Shaping a nanobody against an SCP2 domain

The target is an SCP2 domain-containing protein from an unclassified Candidatus Aminicenantes bacterium, and the sequence may cover just one domain.

Target: MAYFKDEKEMLDVQRAFFSKVASDPEVGPQLRASKLIIRFISRDPEGTVTIDCRGAAEEGKYFGVAFGESPLSPDITLTTSADLGHEFWLGKANMVNALFSGKAKASGDVSLAMKFLPSLKRIAAIYKQVLTALDRQDLLLK

Starting nanobody: QVQLVETGGGLVQPGGSLRLSCTASGFDISYALVTWYRQAPGKQRELVAVILTIGDQTNYTDSVRGRFTISRDNTKNMVYLQMNSLKPEDTAVYYCNVNMGKSWGQGTQVTVSS

Co-folded model of the target and the binder:
């Protein structure tokens, strides 16, 4: 069963999530310092998020976030289904297995992002906080 | 600049063994997702094995599971692919990569033939 019924539902969650990550005083500066441009592409429903750690950011944010098409050239692209992406942000995805099954594709300068693997625990905590704030505790379940 | 150099290929008979080495420069493999790919003539490049070095998580494509072992040596900044019980269908150029196929080195040729 799909976690999100449509693109709007997924994007409402993603907008809240990435806004909170971009303002987080722990992981926000770490991402900004990386100077990476990272793109997440979702299928079923379709969606694209581009994280811009090089360009100007809005007041109160450490990095820029764009939804949909973006002219930026990403250093790293991760392509998944929306369901797998949701599991990834919860910290529950097995990305090694997903790559071998073809459920995930990662491309670009992936080596540049590997140092942030320990930060994924904090990012997952933020994702869970956002789901709770949106009254979507139903999405915390397997 | 991130670079990976593949060595250890050669000609072996069916049932033989080879150990491929992947030497990294320009980054520390302690925080890496290192993959081995192979490409046979006229075929698409395919994933063979992966190691996520933080935590030493590994996986293999089904055709090599139980015969190939991926491992690492952080002190030498190297990743290895031990290939046992080699078959003619393992004949290919083998590549290691940390950027999921963004750029490719020269690779190392493995030929399994009687």
């Amino acid at each position: 069963m799909a976690y999100f019924k449509d693109e709007k539902e997924m994007l409402d969650v993603q907008r809240a999530f990435f806004s909170k990550v971009a303002s987080d005083p722990e992981v926000g500066p770490q991402l900004r310092a990386s100077k990476l441009i990272i793109r997440f592409i979702s299928r079923d429903p379709e969606g694209t998020v581009t994280i811009d750690c090089r360009g100007a950011a809005e007041e109160g944010k450490y990095f820029g976030v764009a939804f949909g098409e973006s002219p930026l050239s990403p250093d790293i692209t991760l392509t998944t289904s929306a369901d797998l992406g949701h599991e990834f942000w919860l910290g529950k995805a097995n990305m090694v297995n997903a790559l071998f099954s073809g459920k995930a594709k990662a491309s670009g300068d992936v080596s540049l992002a590997m140092k942030f693997l320990p930060s994924l625990k904090r990012i997952a905590a933020i994702y869970k906080q956002v789901l709770t704030a949106l009254d979507r505790q139903d999405l915390l379940l397997k | 600049q991130v670079q990976l150099v593949e060595t250890g290929g050669g000609l072996v008979q069916p049932g033989g063994s080879l150990r491929l080495s992947c030497t990294a420069s320009g980054f520390d493999i302690s925080y890496a997702l290192v993959t081995w790919y192979r490409q046979a003539p006229g075929k698409q490049r395919e994933l063979v094995a992966v190691i996520l070095t933080i935590g030493d998580q590994t996986n293999y494509t089904d055709s090599v599971r139980g015969r190939f072992t991926i491992s690492r040596d952080n002190t030498k900044n190297m990743v290895y692919l031990q290939m046992n019980s080699l078959k003619p269908e393992d004949t290919a150029v083998y590549y290691c990569n940390v950027n999921m196929g963004k750029s490719w080195g020269q690779g190392t040729q493995v030929t399994v033939s009687s």

The site spans target residues Ala93 to Pro118. It is mostly helical, with hydrophobic side chains such as Val96, Phe100, Met114 and Leu117 among polar ones such as Asn97 and Ser111. Numbering is sequential, not an antibody scheme. All structures and binding effects here are computed and would need experimental confirmation. Each mutant is built from and compared with the reference, the best design so far.

1. Is V98A/N99Q a better binder than the starting design? In CDR3, Val98 rests against target Ser111, while Asn99 hydrogen-bonds to that serine, backbone included. Result: No, it is predicted to be poorer. No reliable pose emerges; a shorter side chain beside a longer amide may spoil the fit around Ser111.

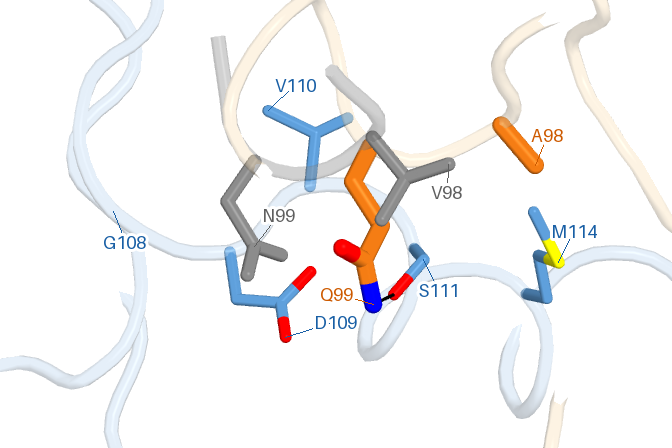
V98A/N99Q near target Val110, Ser111 and Met114, with old side chains gray, new ones orange and target residues blue. Throughout, dashed lines are the polar contacts of just the one model drawn; only those that persist from model to model count as bonds in the text.

2. Should we expect D28N/T53A/N99G/K102E to change binding? Asp28 and Thr53 have no lasting contacts, Asn99 bonds to target Ser111, and CDR3's Lys102 forms a salt bridge with target Asp109. Result: Yes, for the worse, the prediction says. The placement is uncertain, but glycine lacks the amide and glutamate could repel Asp109.

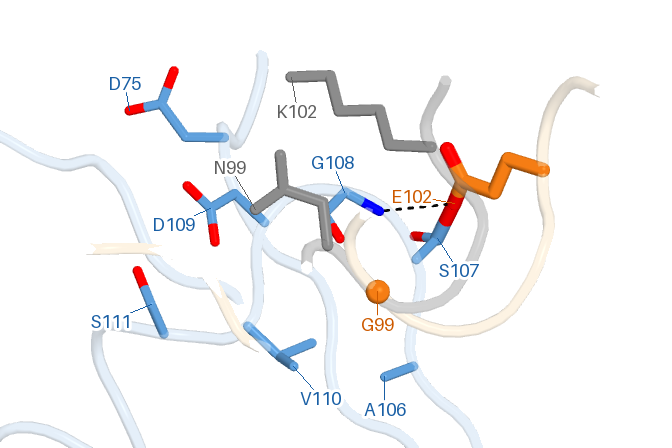
N99G/K102E near target Asp109 and Ser111.

3. After Y31F/M100G, how well does the nanobody bind? CDR1's Tyr31 leans on target Met114, and CDR3's Met100 on target Ala106 and Val110. Result: Probably less well than before. The complex cannot be modelled with confidence. Losing methionine's hydrophobic bulk is a plausible cause, though untested alone.

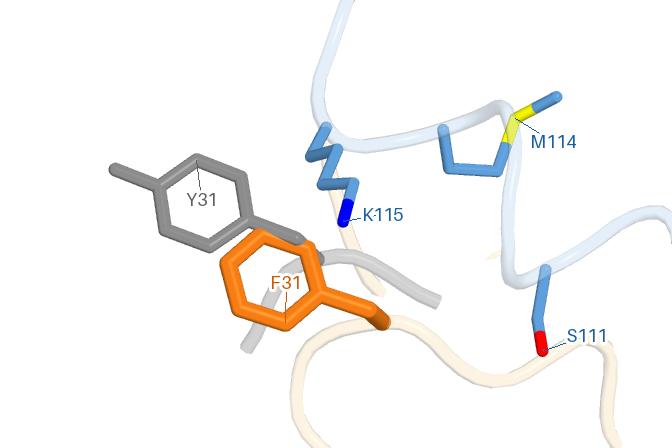
Y31F near target Met114 and Lys115.

4. Does binding drop with Y31E/L33V/N99M/K102R? Tyr31, Asn99 and Lys102 meet target Met114, Ser111 and Asp109 respectively, while CDR1's Leu33 grazes target Val96, Leu99 and Met114. Result: Yes, predicted binding drops, and no dependable pose appears. Arginine keeps the charge, so suspicion falls more on the lost ring and amide.

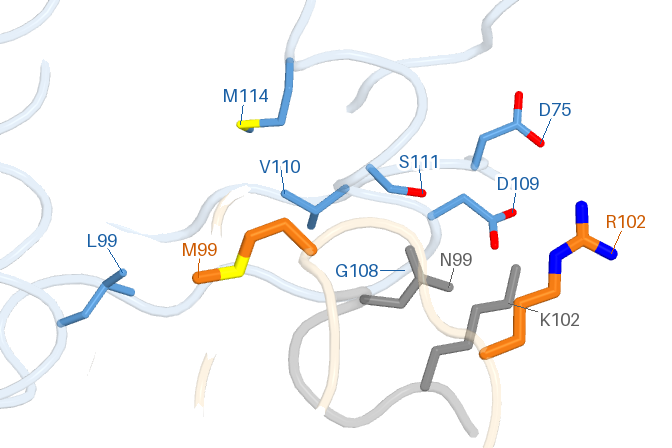
N99M/K102R overlaid on the reference pose, near target Asp109, Ser111 and Met114.

5. Does G55L/V98M make a better binder? Gly55 in CDR2 has no regular partner, and Val98 touches target Ser111. Result: Yes, it is predicted to be better, and becomes the reference. The pose shifts: Leu55 reaches target Leu120, Met98 has no consistent contact, and a hydrogen bond to Ser111 and the packing against Asp109 go. The binder's Gln57 now touches target Asn94 and bonds to the backbone of Ala93 and Met95, which may explain the gain.

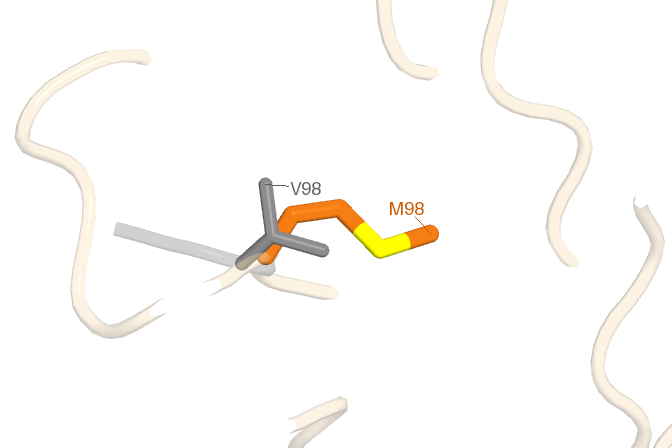
V98M with the previous binder overlaid on the new pose, and no target residue close enough to draw.

6. Will S30K/A32G/I54W/N99Y leave binding intact or change it? In CDR1, Ser30 is free and Ala32 brushes target Leu117. CDR2's Ile54 sits on Leu117, and Asn99 now lies against target Met114. Result: Change it for the better, by prediction, making this the reference. Trp54 covers target Leu117 and Pro118, Tyr99 meets target Leu99, and Lys30 and Gly32 make no sustained contact. Met100 trades target Val110 for Ala106, and Tyr31 adds target Lys115. Broad rings plausibly suit these greasy surfaces, but no mutation is isolated.

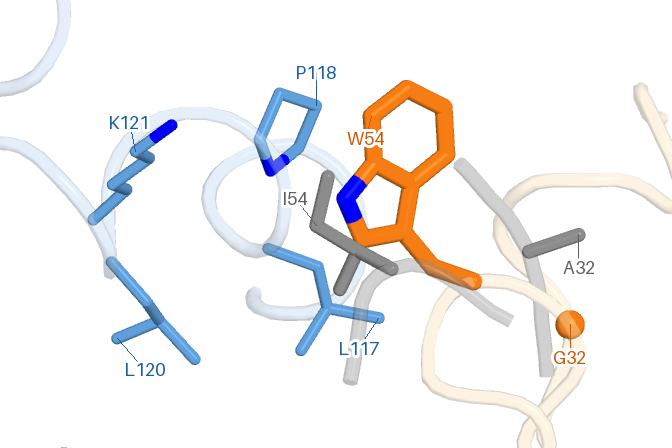
I54W/A32G near target Leu117 and Pro118.

7. How does L33M/W54L/Q57W/M98Y fare? In this reference, Leu33 contacts target Met114, Trp54 covers Leu117 and Pro118, and Met98 touches Ser111. Gln57 bonds to the target backbone at Met95 and Val96. Result: It probably binds far less well, with no trustworthy pose. Leucine offers less surface than tryptophan, and an indole cannot reproduce glutamine's hydrogen bonding.

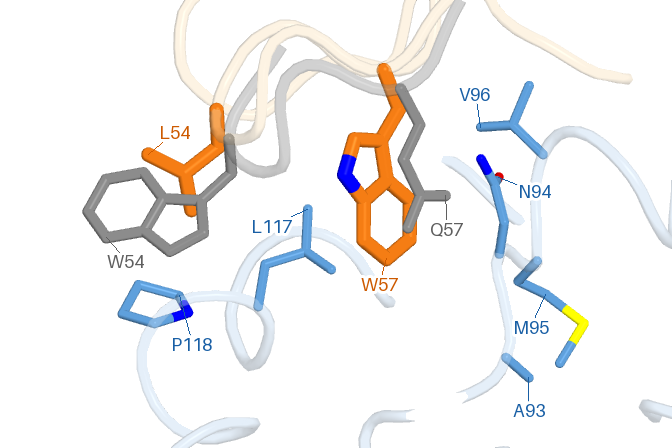
Q57W/W54L near target Met95, Val96, Leu117 and Pro118.

8. Does binding fall with V34I/W54V/Y99N/M100L? Val34 has no stable contact, Trp54 lies on target Leu117 and Pro118, Tyr99 on target Leu99, and Met100 on target Ala106. Result: Yes, predicted binding falls sharply. In a shifted pose, Val54 meets target Lys121, Asn99 meets Met114, Leu100 only skims the surface and Ile34 stays clear. Removing both rings likely costs hydrophobic coverage.

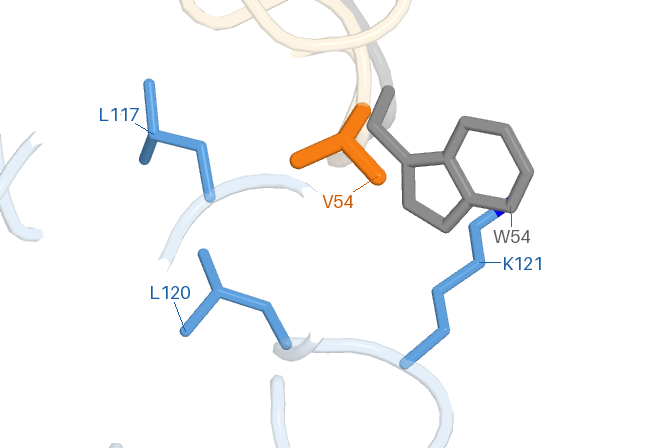
W54V with the reference overlaid on the mutant's pose, near target Leu117, Leu120 and Lys121.

9. Is Y31L/W54F/Q57N/M100D an improvement? Tyr31 spans target Met114, Lys115 and Pro118, Trp54 adjoins it on Leu117 and Pro118, Gln57 holds the target backbone, and Met100 touches Ala106. Result: No, it is predicted to be much poorer, and its position is unresolved. Asparagine may fall short of the backbone, while aspartate brings charge to a nonpolar contact.

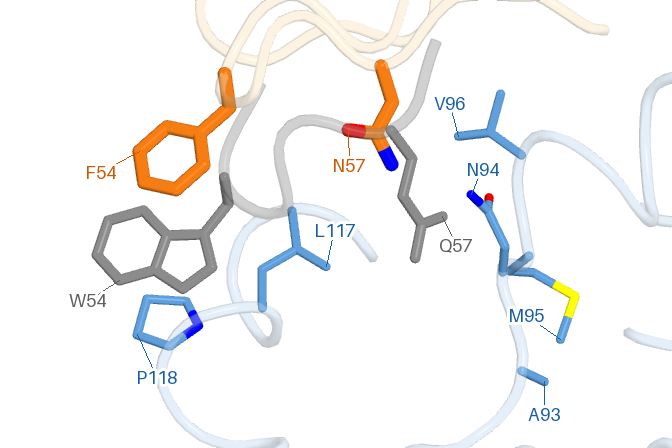
Q57N/W54F near target Met95, Val96, Leu117 and Pro118.

10. Should V50E/Q57R alter binding? CDR2's Val50 rests on target Phe100, and Gln57 bonds to the backbone of target Met95 and Val96. Result: Yes, a large loss is predicted. No convincing pose is found. Burying glutamate against phenylalanine would be costly, and arginine donates hydrogen bonds but cannot accept them as glutamine does.

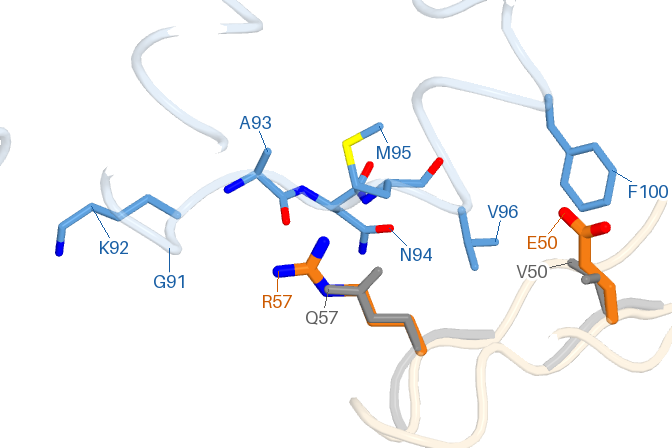
Q57R/V50E overlaid on the reference pose, near target Met95, Val96 and Phe100.

11. How well does the nanobody bind after L33M/Q57S? Leu33 touches target Met114, while Gln57 nestles against target Asn94 and Val96 and bonds to the backbone there. Result: Probably much less well, and the model settles on no clear pose. L33M is fairly conservative, so serine's short reach is the likelier cause.

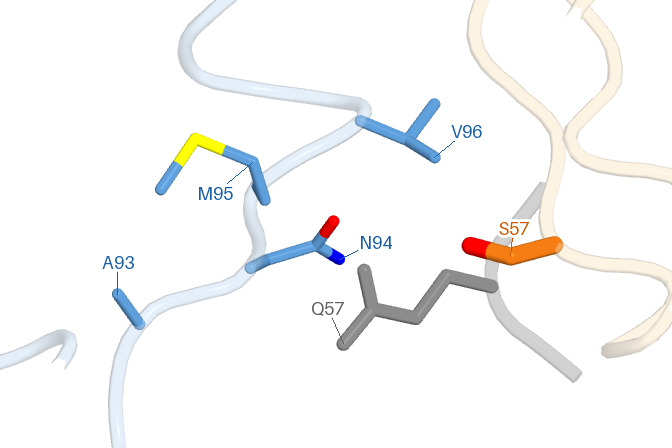
Q57S near target Ala93 through Val96.

12. Does Y99N/M100F weaken binding? These CDR3 residues contact target Leu99 and Ala106 respectively. Result: Yes, predicted binding drops steeply, with no credible pose. Asparagine gives up the aromatic surface, and a rigid phenyl ring may not fit where flexible methionine does.

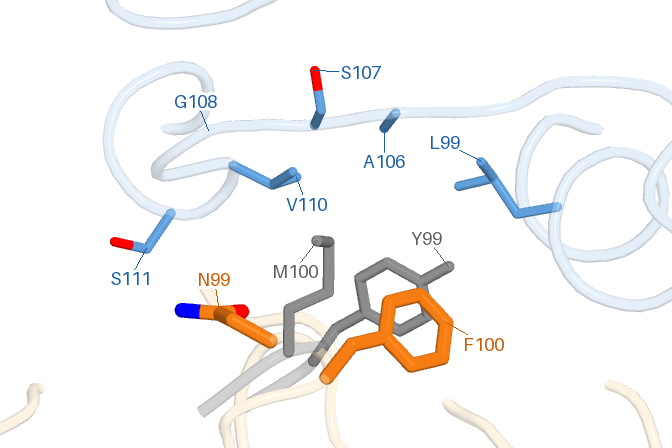
Y99N/M100F near target Leu99, Ala106 and Val110.

13. Does L55M/N59H beat the reference? Leu55 no longer holds a steady contact, while CDR2's Asn59 hydrogen-bonds to target Asn97 and touches target Phe100. Result: No, it is predicted to bind more weakly. Yet Met55 reaches target Leu120, and His59 keeps the bond while adding Val96 and Ser101. The cost may lie elsewhere, since Tyr31 leaves target Lys115 and Pro118, and Tyr99 swaps target Leu99 for Phe100.

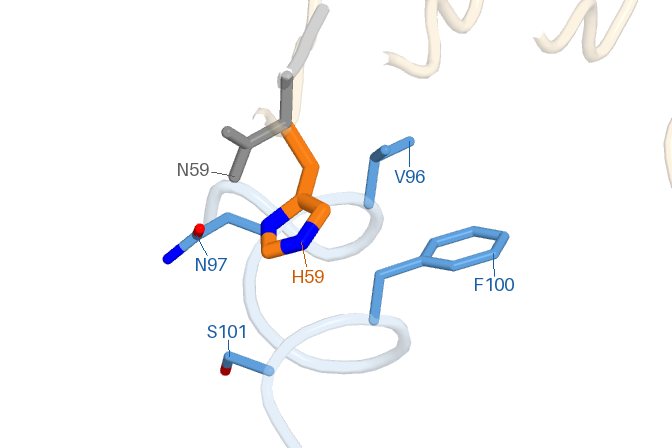
N59H near target Val96, Asn97, Phe100 and Ser101.

14. Will W54L/Q57Y preserve binding or change it? Trp54 covers target Leu117 and Pro118, and Gln57 bonds to the backbone of target Met95 and Val96. Result: Change it, much for the worse, according to the model. Leu54 retains only Pro118, and Tyr57 touches Val96 without the backbone bonds. Tyr31 and Met100 also lose contacts, suggesting that the disruption spreads beyond CDR2.

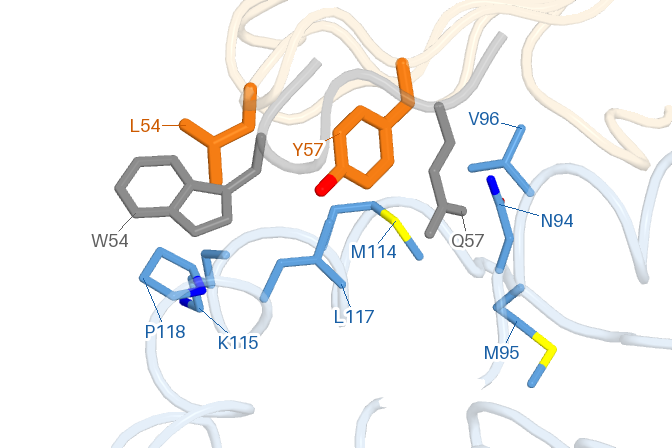
Q57Y/W54L near target Met95, Val96, Leu117 and Pro118.

15. After Y31F/L52F/Q57Y/N59S, how strong is binding? Tyr31 lies along target Met114, Lys115 and Pro118. In CDR2, Leu52 touches target Leu117, Gln57 grips the target backbone, and Asn59 bonds to Asn97. Result: Probably far weaker. The pose is undetermined, but replacing both amides could dismantle CDR2's hydrogen bonding.

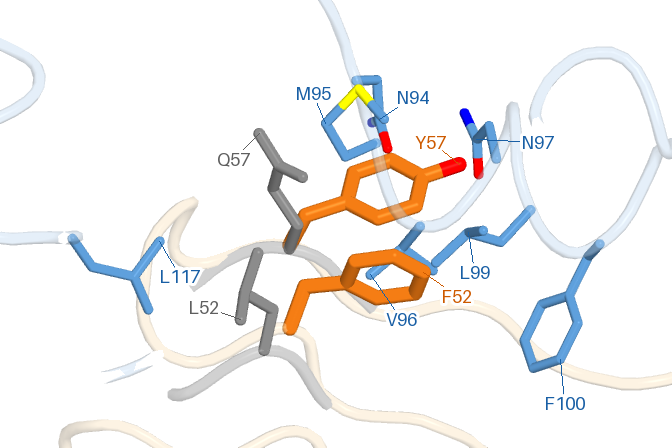
Q57Y/L52F overlaid on the reference pose, near target Met95, Val96 and Leu117.

16. Does binding drop with Y31F/T58I? Tyr31 contacts target Met114, Lys115 and Pro118, and CDR2's Thr58 just grazes target Val96 and Asn97. Result: No, predicted binding climbs, and this becomes the reference. Phe31 settles onto target Leu117 and Pro118, while Ile58 remains marginal. A ring without a hydroxyl may suit that nonpolar patch, though Ile58 could contribute. Y31F's companions, or the different starting pose, may explain mutants 3 and 15.

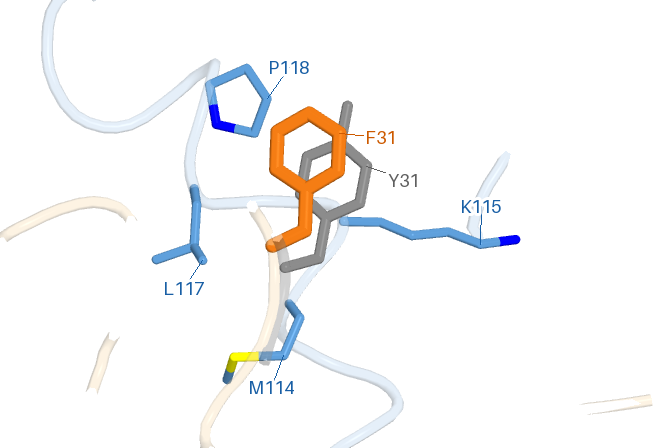
Y31F near target Met114, Lys115, Leu117 and Pro118.

17. Is F31Y/Q57S/I58T/Y99N the better binder? Phe31 lies on target Leu117 and Pro118, Ile58 brushes Val96 and Asn97, and Tyr99 meets target Leu99. Gln57 bonds to the target backbone at Ala93, Met95 and Val96. Result: No, it is predicted to be far poorer and lacks a reliable pose. Besides undoing mutant 16, it probably forfeits the backbone bonds and the Leu99 contact.

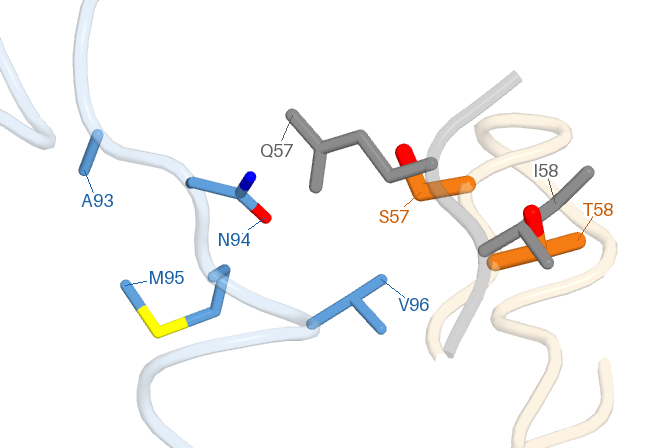
Q57S/I58T near target Ala93 through Val96.

The best design is mutant 16, carrying S30K/Y31F/A32G/I54W/G55L/T58I/V98M/N99Y. It is predicted to bind far better than the start, with moderate confidence in the modelled interface.

Final nanobody: QVQLVETGGGLVQPGGSLRLSCTASGFDIKFGLVTWYRQAPGKQRELVAVILTWLDQINYTDSVRGRFTISRDNTKNMVYLQMNSLKPEDTAVYYCNMYMGKSWGQGTQVTVSS

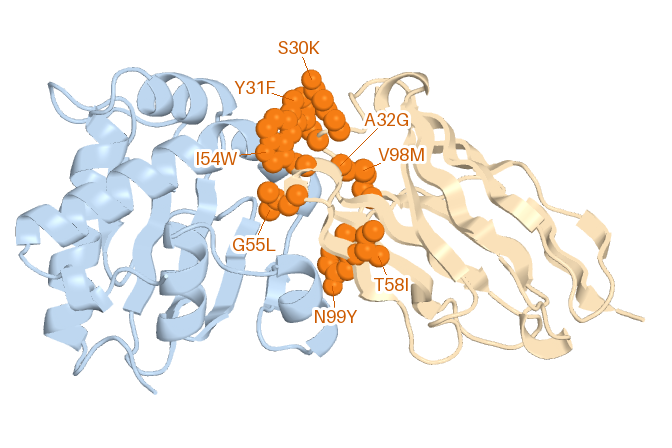
The final complex, with the target pale blue, the binder pale orange and side chains differing from the start as orange spheres.

So what does this target want? The predictions favor a glutamine at binder position 57, whose long, neutral amide reaches the target backbone at Ala93, Met95 and Val96. Every mutant replacing it fares far worse, although none changes it alone. They also favor aromatic coverage: Phe31 and Trp54 over target Leu117 and Pro118, with Trp54 also bonding to Leu117's backbone, and Tyr99 against target Leu99.

Around these, the modelled interface uses the binder's Leu47 and Val50 on target Phe100, Leu52 on Leu117, Leu33 on Met114, Met98 on Ser111 and Met100 on Ala106, plus Asn59's hydrogen bond to Asn97. The predictions argue against shrinking Trp54, returning Tyr99 to asparagine, replacing Met100, or putting acids at hydrophobic contacts, and against assuming that extra contacts at one position improve the whole interface.